Side-chain swaps in an antibody Fv modelled against an archaeal TusA family sulfurtransferase

The target was an archaeal sulfurtransferase of the TusA family, with the sequence: MLRPIGEEDDGCVEKSPQRHAIMGGATKPAPTHRLNVLGFHCPVPVMKTKEALLGLNKGDVLEVLADDPETRFDMPMVLGRTHHRLLEMQEEHGELRFLIEVDP

The starting Fv, its heavy (HC) and light (LC) chains each numbered sequentially, was: VH: EVQLVESGGGVVQPGRSLRLSCAASGFTIGNVLMHWVRQAPGKGPEWVAVIGRSGGSTHSADSVKGRFTISRDNSFNTLYLQMNSLGPEDTAVYYCARESYIYRGGRRYNIDAFWGQGTLVTVSS VL: QSVLTQPPSVSGAPGQRVTISCTGSSSNIGGSNNVHWYQQLPGRAPKLLIFDNNERPSGVPDRFSGSKSGTSASLAITGLQTEDEAYYYCQSFDFRRVRAVFGGGTKVTVL

Folding the sequences together gives this model.
């Protein structure tokens, strides 16, 4: 299954359509933006996430897709030094999904 | 074949230091996450520390922070755990572990650990 | 003291089914993080039994199965055999603690 964003993973932030979806049975903010860093290795996933967050506004929700297993440790630690809030981390089939609330 | 062989354990007095080594073969430790996990007698395992691919990123459990340092030498394919200020609560079998994966259906599944045989550290009071 | 909660023991006769629960929280199992199971025979290192909730490595009999729902996971052993007598540990990742977290272990006794 090919990814829908172009033919390659370029790590660009993509604006997601605002959705009023219920995630996990409770009302959660839907992602407003998506950053795809699949295929990148430490420190790139964290660096690109920090860069993306600088360009987003309070209340935005960034979804980050990564597959470097080190990101599991680095992302929560880096976000812990910021005002952004890690809402969720999921792992499925070697892909990590982070849901980050910008400056709540 | 993949092997992880721990060494350096022994009986030490409280307050002393030990350095554990983990010799890896069958893979390159610089390409994966490496962990130390310990298991006190009669207890479940407790994660101790992890080191990233190039060795610049390390994380450790609160119970050992400031006392234990994980490191590695990629040229010798060897992982280390420097343990300072040891106390009776540090008595355990210490395992090194590789974070491994398999492919199934075209996807990579991360599996947390392939464990070595362990080395016993006893801190006698 | 274990972050994940397991019963300390379960028992069954040969041929029976036993289950082992593993209960966590929203920051580990409930955060959609995978659960792995290890079998530890006396005097041996823990050995991977089930990974990613319900997958078996090569060489693990299909009488071992796993499942996950909500903040909990379960290991089932059907057709219980005397060689299944061991300790069993669950493991997940906790994104708040930023570490692997384990259960305290369950002793399976074959009657």
């Amino acid at each position: 299954m090919l990814r829908p964003i172009g033919e390659e993973d370029d790590g660009c932030v993509e604006k997601s359509p605002q959705r009023h979806a219920i995630m996990g049975g409770a009302t959660k903010p839907a992602p407003t933006h998506r950053l795809n860093v699949l295929g990148f290795h430490c420190p790139v996933p964290v660096m690109k996430t920090k860069e993306a967050l600088l360009g987003l506004n309070k209340g935005d929700v960034l979804e980050v897709l990564a597959d470097d297993p080190e990101t599991r440790f680095d992302m929560p630690m880096v976000l812990g030094r910021t005002h952004h809030r890690l809402l969720e981390m999921q792992e499925e089939h070697g892909e990590l999904r982070f849901l980050i609330e910008v400056d709540p | 074949e993949v092997q992880l062989v721990e060494s350096g354990g022994g009986v030490v007095q409280p307050g002393r230091s030990l350095r554990l080594s983990c010799a890896a073969s069958g893979f390159t430790i610089g390409n994966v996450l490496m962990h130390w996990v310990r298991q006190a007698p009669g207890k479940g395992p407790e994660w101790v520390a992890v080191i990233g691919r190039s060795g610049g990123s390390t994380h450790s459990a609160d119970s050992v922070k400031g006392r234990f340092t994980i490191s590695r030498d990629n040229s010798f394919n060897t992982l280390y755990l420097q343990m300072n200020s040891l106390g009776p609560e540090d008595t355990a079998v210490y395992y090194c572990a590789r974070e491994s994966y398999i492919y199934r259906g075209g996807r990579r599944y991360n599996i947390d650990a392939f464990w070595g045989q362990g080395t016993l550290v006893t801190v006698s009071s | 003291q274990s972050v994940l909660t397991q019963p300390p023991s379960v028992s069954g006769a040969p041929g029976q089914r036993v289950t082992i629960s593993c209960t966590g929280s929203s920051s580990n199992i409930g955060g959609s993080n995978n659960v792995h199971w290890y079998q530890q025979l006396p005097g041996r290192a823990p050995k991977l039994l089930i990974f990613d909730n319900n997958e078996r490595p090569s060489g693990v009999p299909d009488r071992f199965s796993g499942s996950k729902s909500g903040t909990s996971a379960s290991l089932a052993i059907t057709g219980l055999q005397t060689e299944d007598e061991a300790y069993y540990y669950c493991q997940s990742f906790d994104f708040r603690r930023v570490r692997a977290v384990f259960g305290g272990g369950t002793k399976v006794t074959v009657l």

All structures and binding outcomes described here were estimated by computation, and none was measured.

The first trial, HC R53H + HC Y109W + LC F93Q, was predicted to be very harmful. HC R53 had formed a salt bridge with target D68 and a backbone hydrogen bond with E70, HC Y109 had engaged target H93, and LC F93 had rested against target R72, F73 and M89. The variant could not be placed reliably, so the starting sequence remained the working design.

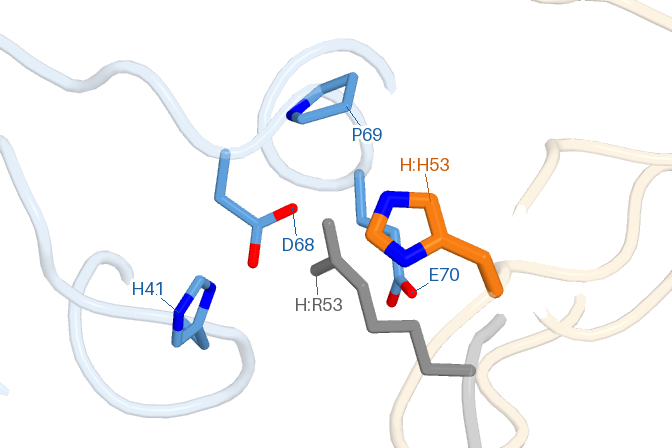
HC R53H near target H41, D68, P69 and E70, with the old side chain gray, the new one orange and target residues blue. In every panel, a dashed line is a polar contact in that particular model; the text counts only contacts that most of the models share.

HC R107P + HC R108A + LC V98T gave a far poorer predicted binder, with no dependable bound model. The arginines had held CDR-H3 against target D67, H93 and G94, while LC V98 had touched target F73, P76 and M77. Proline may have distorted the loop, and threonine brought a hydroxyl to a nonpolar patch, but their effects were not separable.

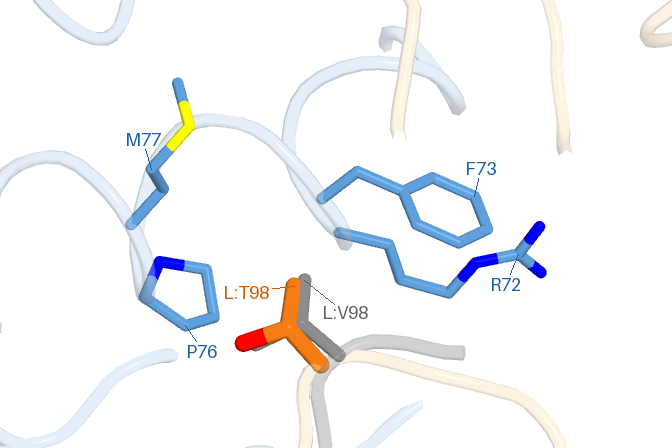
LC V98T beside target R72, F73, P76 and M77.

With HC L33F, the modelled interface deteriorated sharply. This CDR-H1 leucine had fitted against P69 and E70 in a target helix. No credible complex emerged with phenylalanine, perhaps because its rigid ring needed more room.

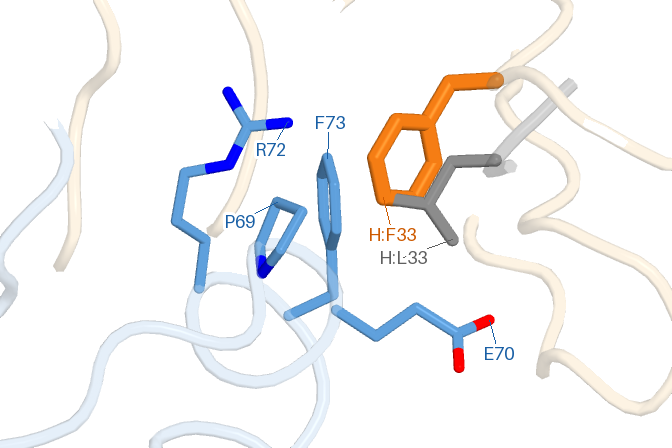
HC L33F with target P69, E70, R72 and F73.

HC L33Y likewise had a strongly negative predicted effect and left the binding mode uncertain. A hydroxyl offered no rescue, supporting the inference that the space beside target P69 and E70 suited a smaller aliphatic side chain.

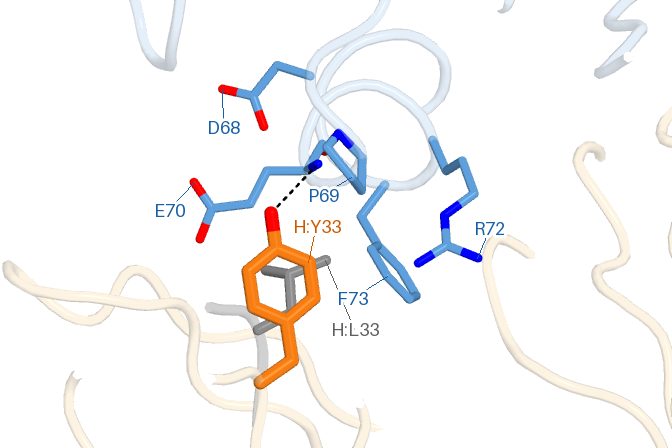
HC L33Y next to target D68, P69, E70, R72 and F73.

HC R107H + HC N110S + LC V98I was predicted to be harmless, though without benefit, and was not kept. Histidine still leaned on target H93, and isoleucine preserved the valine's contacts with target F73, P76 and M77. HC S110 lay against target P69, whereas asparagine had hydrogen-bonded to E91. These positions apparently allowed some latitude.

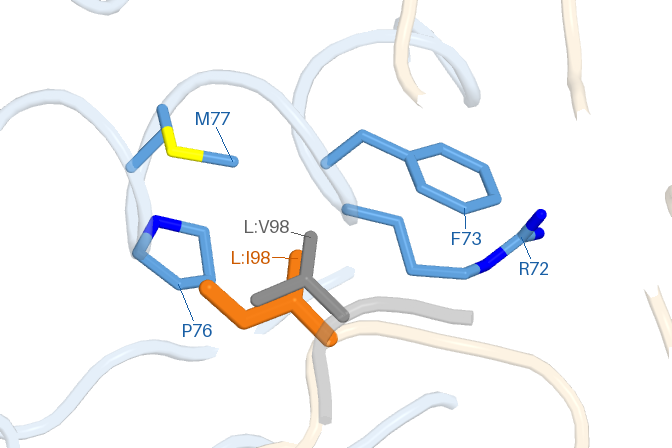
LC V98I facing target R72, F73, P76 and M77.

LC F93V alone made a much poorer predicted binder, whose position on the target was unresolved. The CDR-L3 phenylalanine had spanned target R72, F73 and M89, neighbours well suited to an aromatic ring. Valine, although hydrophobic, was probably too short to bridge them.

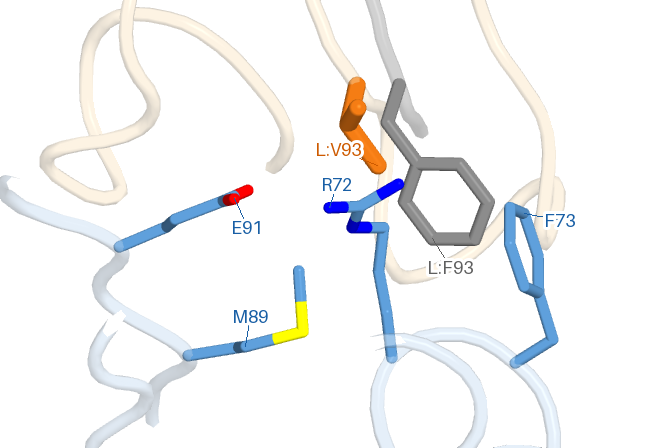
LC F93V among target R72, F73, M89 and E91.

The predicted effect of HC L33I + LC F93M + LC R96V was negative. Isoleucine retained target P69 and E70, but methionine reached only target F73, and valine gave up the arginine's hydrogen bond to the target L86 backbone. LC V98 also slipped off target F73. New contacts, including a salt bridge from HC R53 to target E70, apparently did not offset the weakened CDR-L3 grip.

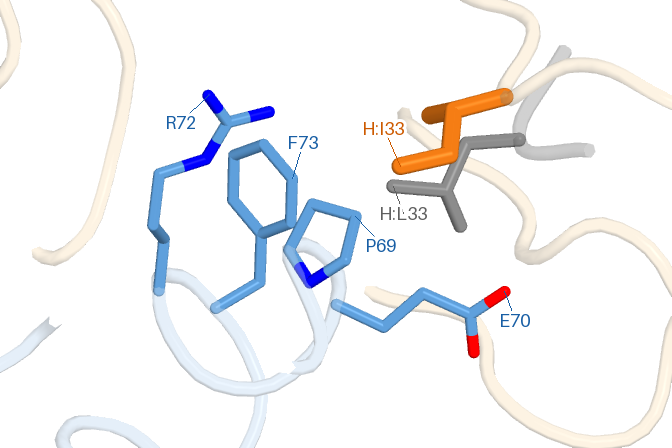
HC L33I against target P69, E70, R72 and F73.

HC Y109N + LC F95L + LC V98A was predicted to be severely harmful, yielding no trustworthy complex. Each swap shrank a contacting side chain: HC Y109 at target H93, LC F95 along target L86, E88 and M89, and LC V98 at target F73, P76 and M77. Lost packing was a plausible cause.

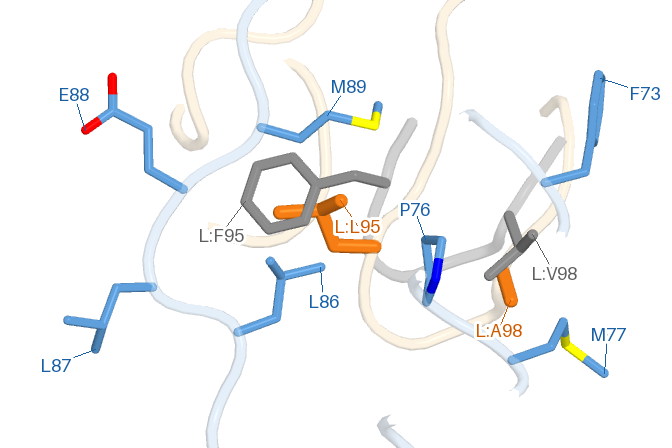
LC F95L and LC V98A with target F73, P76, M77 and L86 to M89.

HC R107Y left predicted binding essentially unchanged and was set aside. Arginine had lain against target H93, whereas tyrosine touched target L2 and P4 and hydrogen-bonded to the L2 backbone. HC H59 also gained packing against target D74. One set of contacts seemed to substitute for another.

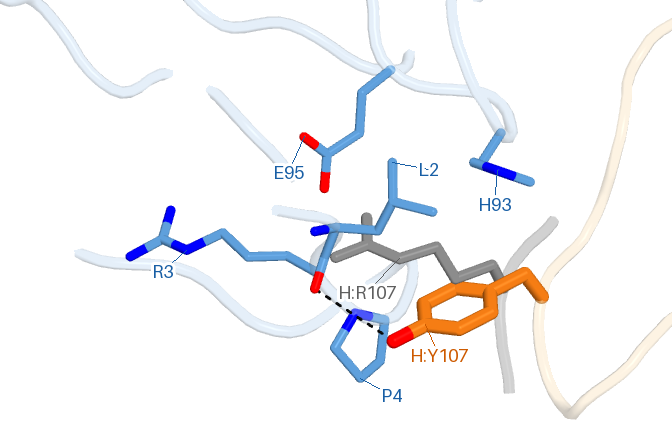
HC R107Y near target L2, R3, P4, H93 and E95.

After HC E99M + LC S32T + LC F93L, the modelled interface deteriorated greatly, and no reliable arrangement was found. Methionine could not reproduce the salt bridge from HC E99 to target R72, threonine added a branch where LC S32 had hydrogen-bonded to target Q90, and leucine removed the LC F93 ring. Any of these could have contributed.

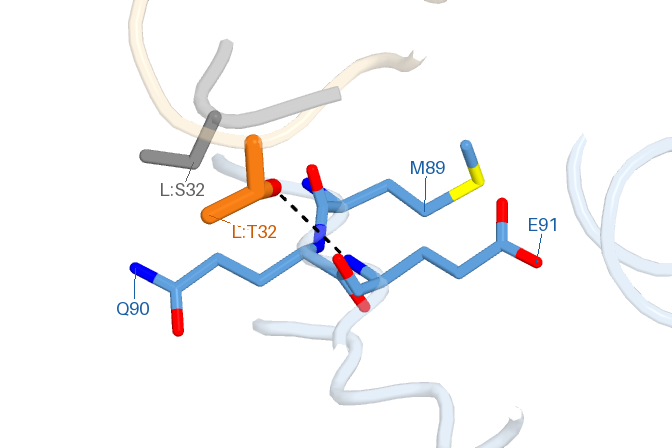
LC S32T alongside target M89, Q90 and E91.

LC N34A was predicted to be helpful and entered the working design. The CDR-L1 asparagine had only grazed target E91, while alanine formed a backbone-to-backbone hydrogen bond with it and packed against target E92. The smaller side chain presumably let the loop approach the strand. LC N33 gained contact with target Q90, HC Y109 with target G94 and HC N110 with target P69. The gain came despite HC R108 releasing target D67, LC F95 leaving target L86 and LC V98 leaving target M77.

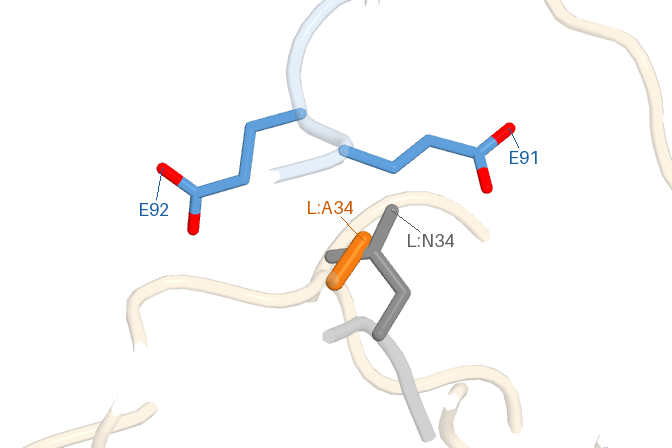
LC N34A beside target E91 and E92.

On this background, LC F95L had a large negative predicted effect, with no convincing bound structure. Phenylalanine had covered target L87, E88 and M89. Leucine probably lacked the broad, flat face needed there, and this swap may also have contributed to the earlier loss with HC Y109N + LC F95L + LC V98A.

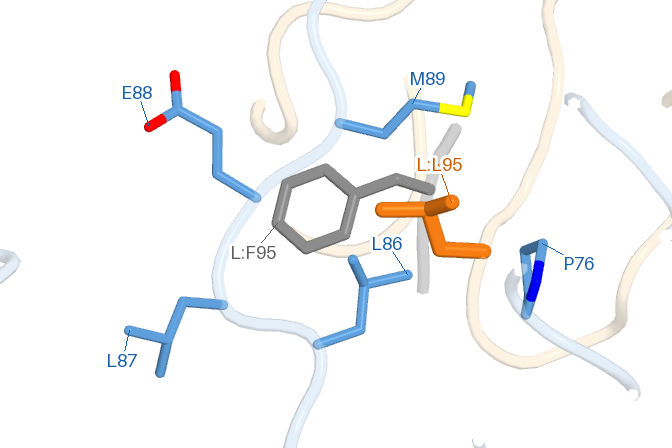
LC F95L with target P76 and L86 to M89.

HC G55F produced a better predicted binder and joined the working design. Neither glycine nor phenylalanine at this CDR-H2 position touched the target consistently in this comparison, so the contacts did not explain the gain.

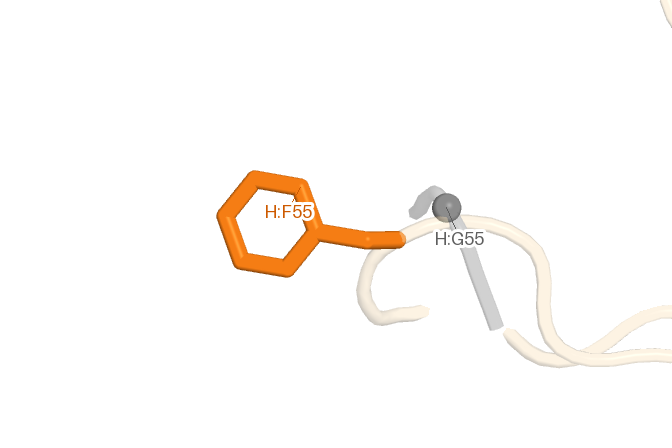
HC G55F, with no target residue close enough to be drawn.

With HC S57R + HC D112I + LC R99E, the modelled interface improved, and all three swaps were carried forward. HC S57 had by then only brushed target E70 and D74, whereas arginine formed a salt bridge with D74, albeit near the like-charged target R81. HC 112 had no stable contact before or after, and LC R99E removed a marginal one with target F73. The salt bridge was a plausible contributor, but was never tested alone.

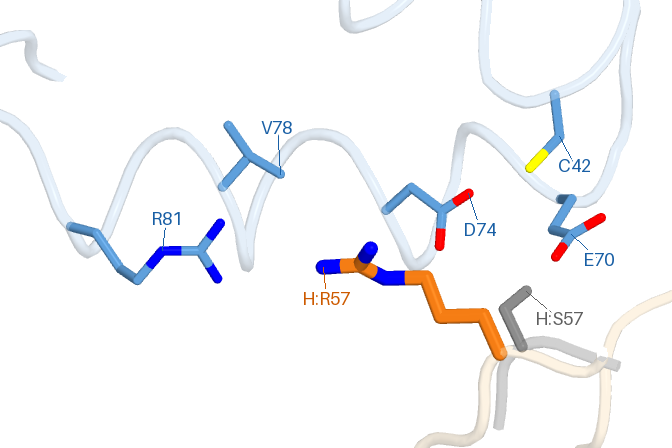
HC S57R near target C42, E70, D74, V78 and R81.

HC R108N + HC Y109H + LC F93Y was predicted to be highly harmful. HC 108 stayed peripheral, histidine kept target H93 but lost G94, and LC Y93 kept target R72 and F73 but lost M89. HC R107 also lost its hydrogen bond to the target H93 backbone, and LC N33 its packing on target Q90. The loss may have reflected loosening across several loops.

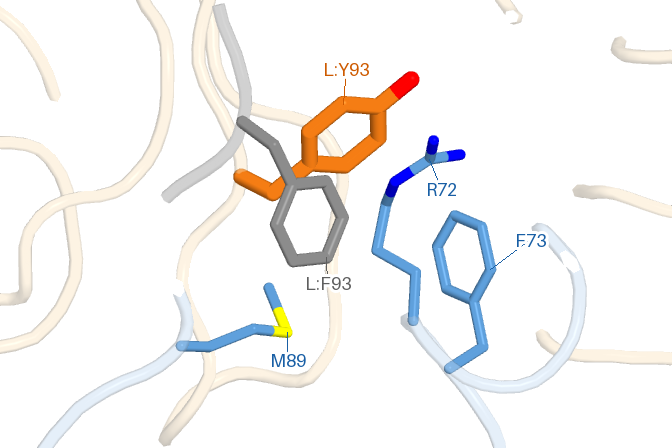
LC F93Y with target R72, F73 and M89.

The best design, a far better predicted binder than the start, carried HC G55F + HC S57R + HC D112I + LC N34A + LC R99E: VH: EVQLVESGGGVVQPGRSLRLSCAASGFTIGNVLMHWVRQAPGKGPEWVAVIGRSFGRTHSADSVKGRFTISRDNSFNTLYLQMNSLGPEDTAVYYCARESYIYRGGRRYNIIAFWGQGTLVTVSS VL: QSVLTQPPSVSGAPGQRVTISCTGSSSNIGGSNAVHWYQQLPGRAPKLLIFDNNERPSGVPDRFSGSKSGTSASLAITGLQTEDEAYYYCQSFDFRRVEAVFGGGTKVTVL

In its confidently modelled complex, HC F55 did pack against target C42 and P43, a possible clue to its benefit. Target E92 formed a hydrogen bond with LC N53 and a salt bridge with LC K68.

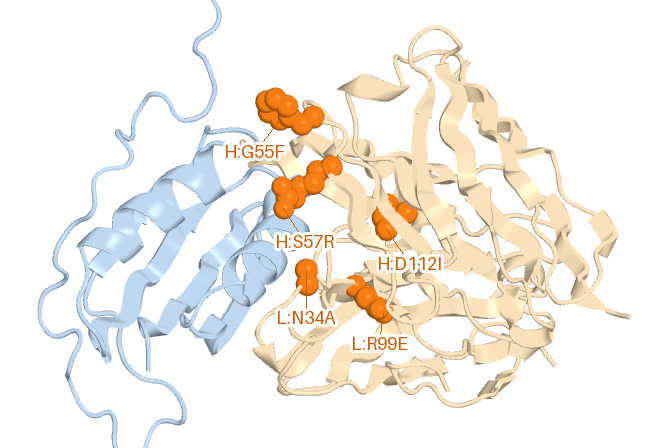
The whole final complex, with the target pale blue, the binder pale orange and side chains differing from the start as orange spheres.

Overall, the predictions favored nonpolar cover around target F73, P76, M77 and M89, with phenylalanine at LC 93 and LC 95 and valine or isoleucine at LC 98. HC H35, W47, V50 and H59 completed the enclosure of target F73. Beside target P69, they favored leucine at HC 33 over aromatic rings. A small residue at LC 34 suited backbone pairing with target E91, and phenylalanine was preferred to glycine at HC 55. The best model matched HC R53 to target D68, HC R57 to target D74 and HC E99 to target R72, and retained HC Y109 at target H93, although these were varied only in combinations. HC 107 tolerated alternatives. The clearest changes to avoid were putting a ring at HC 33 and shrinking LC F93 or LC F95.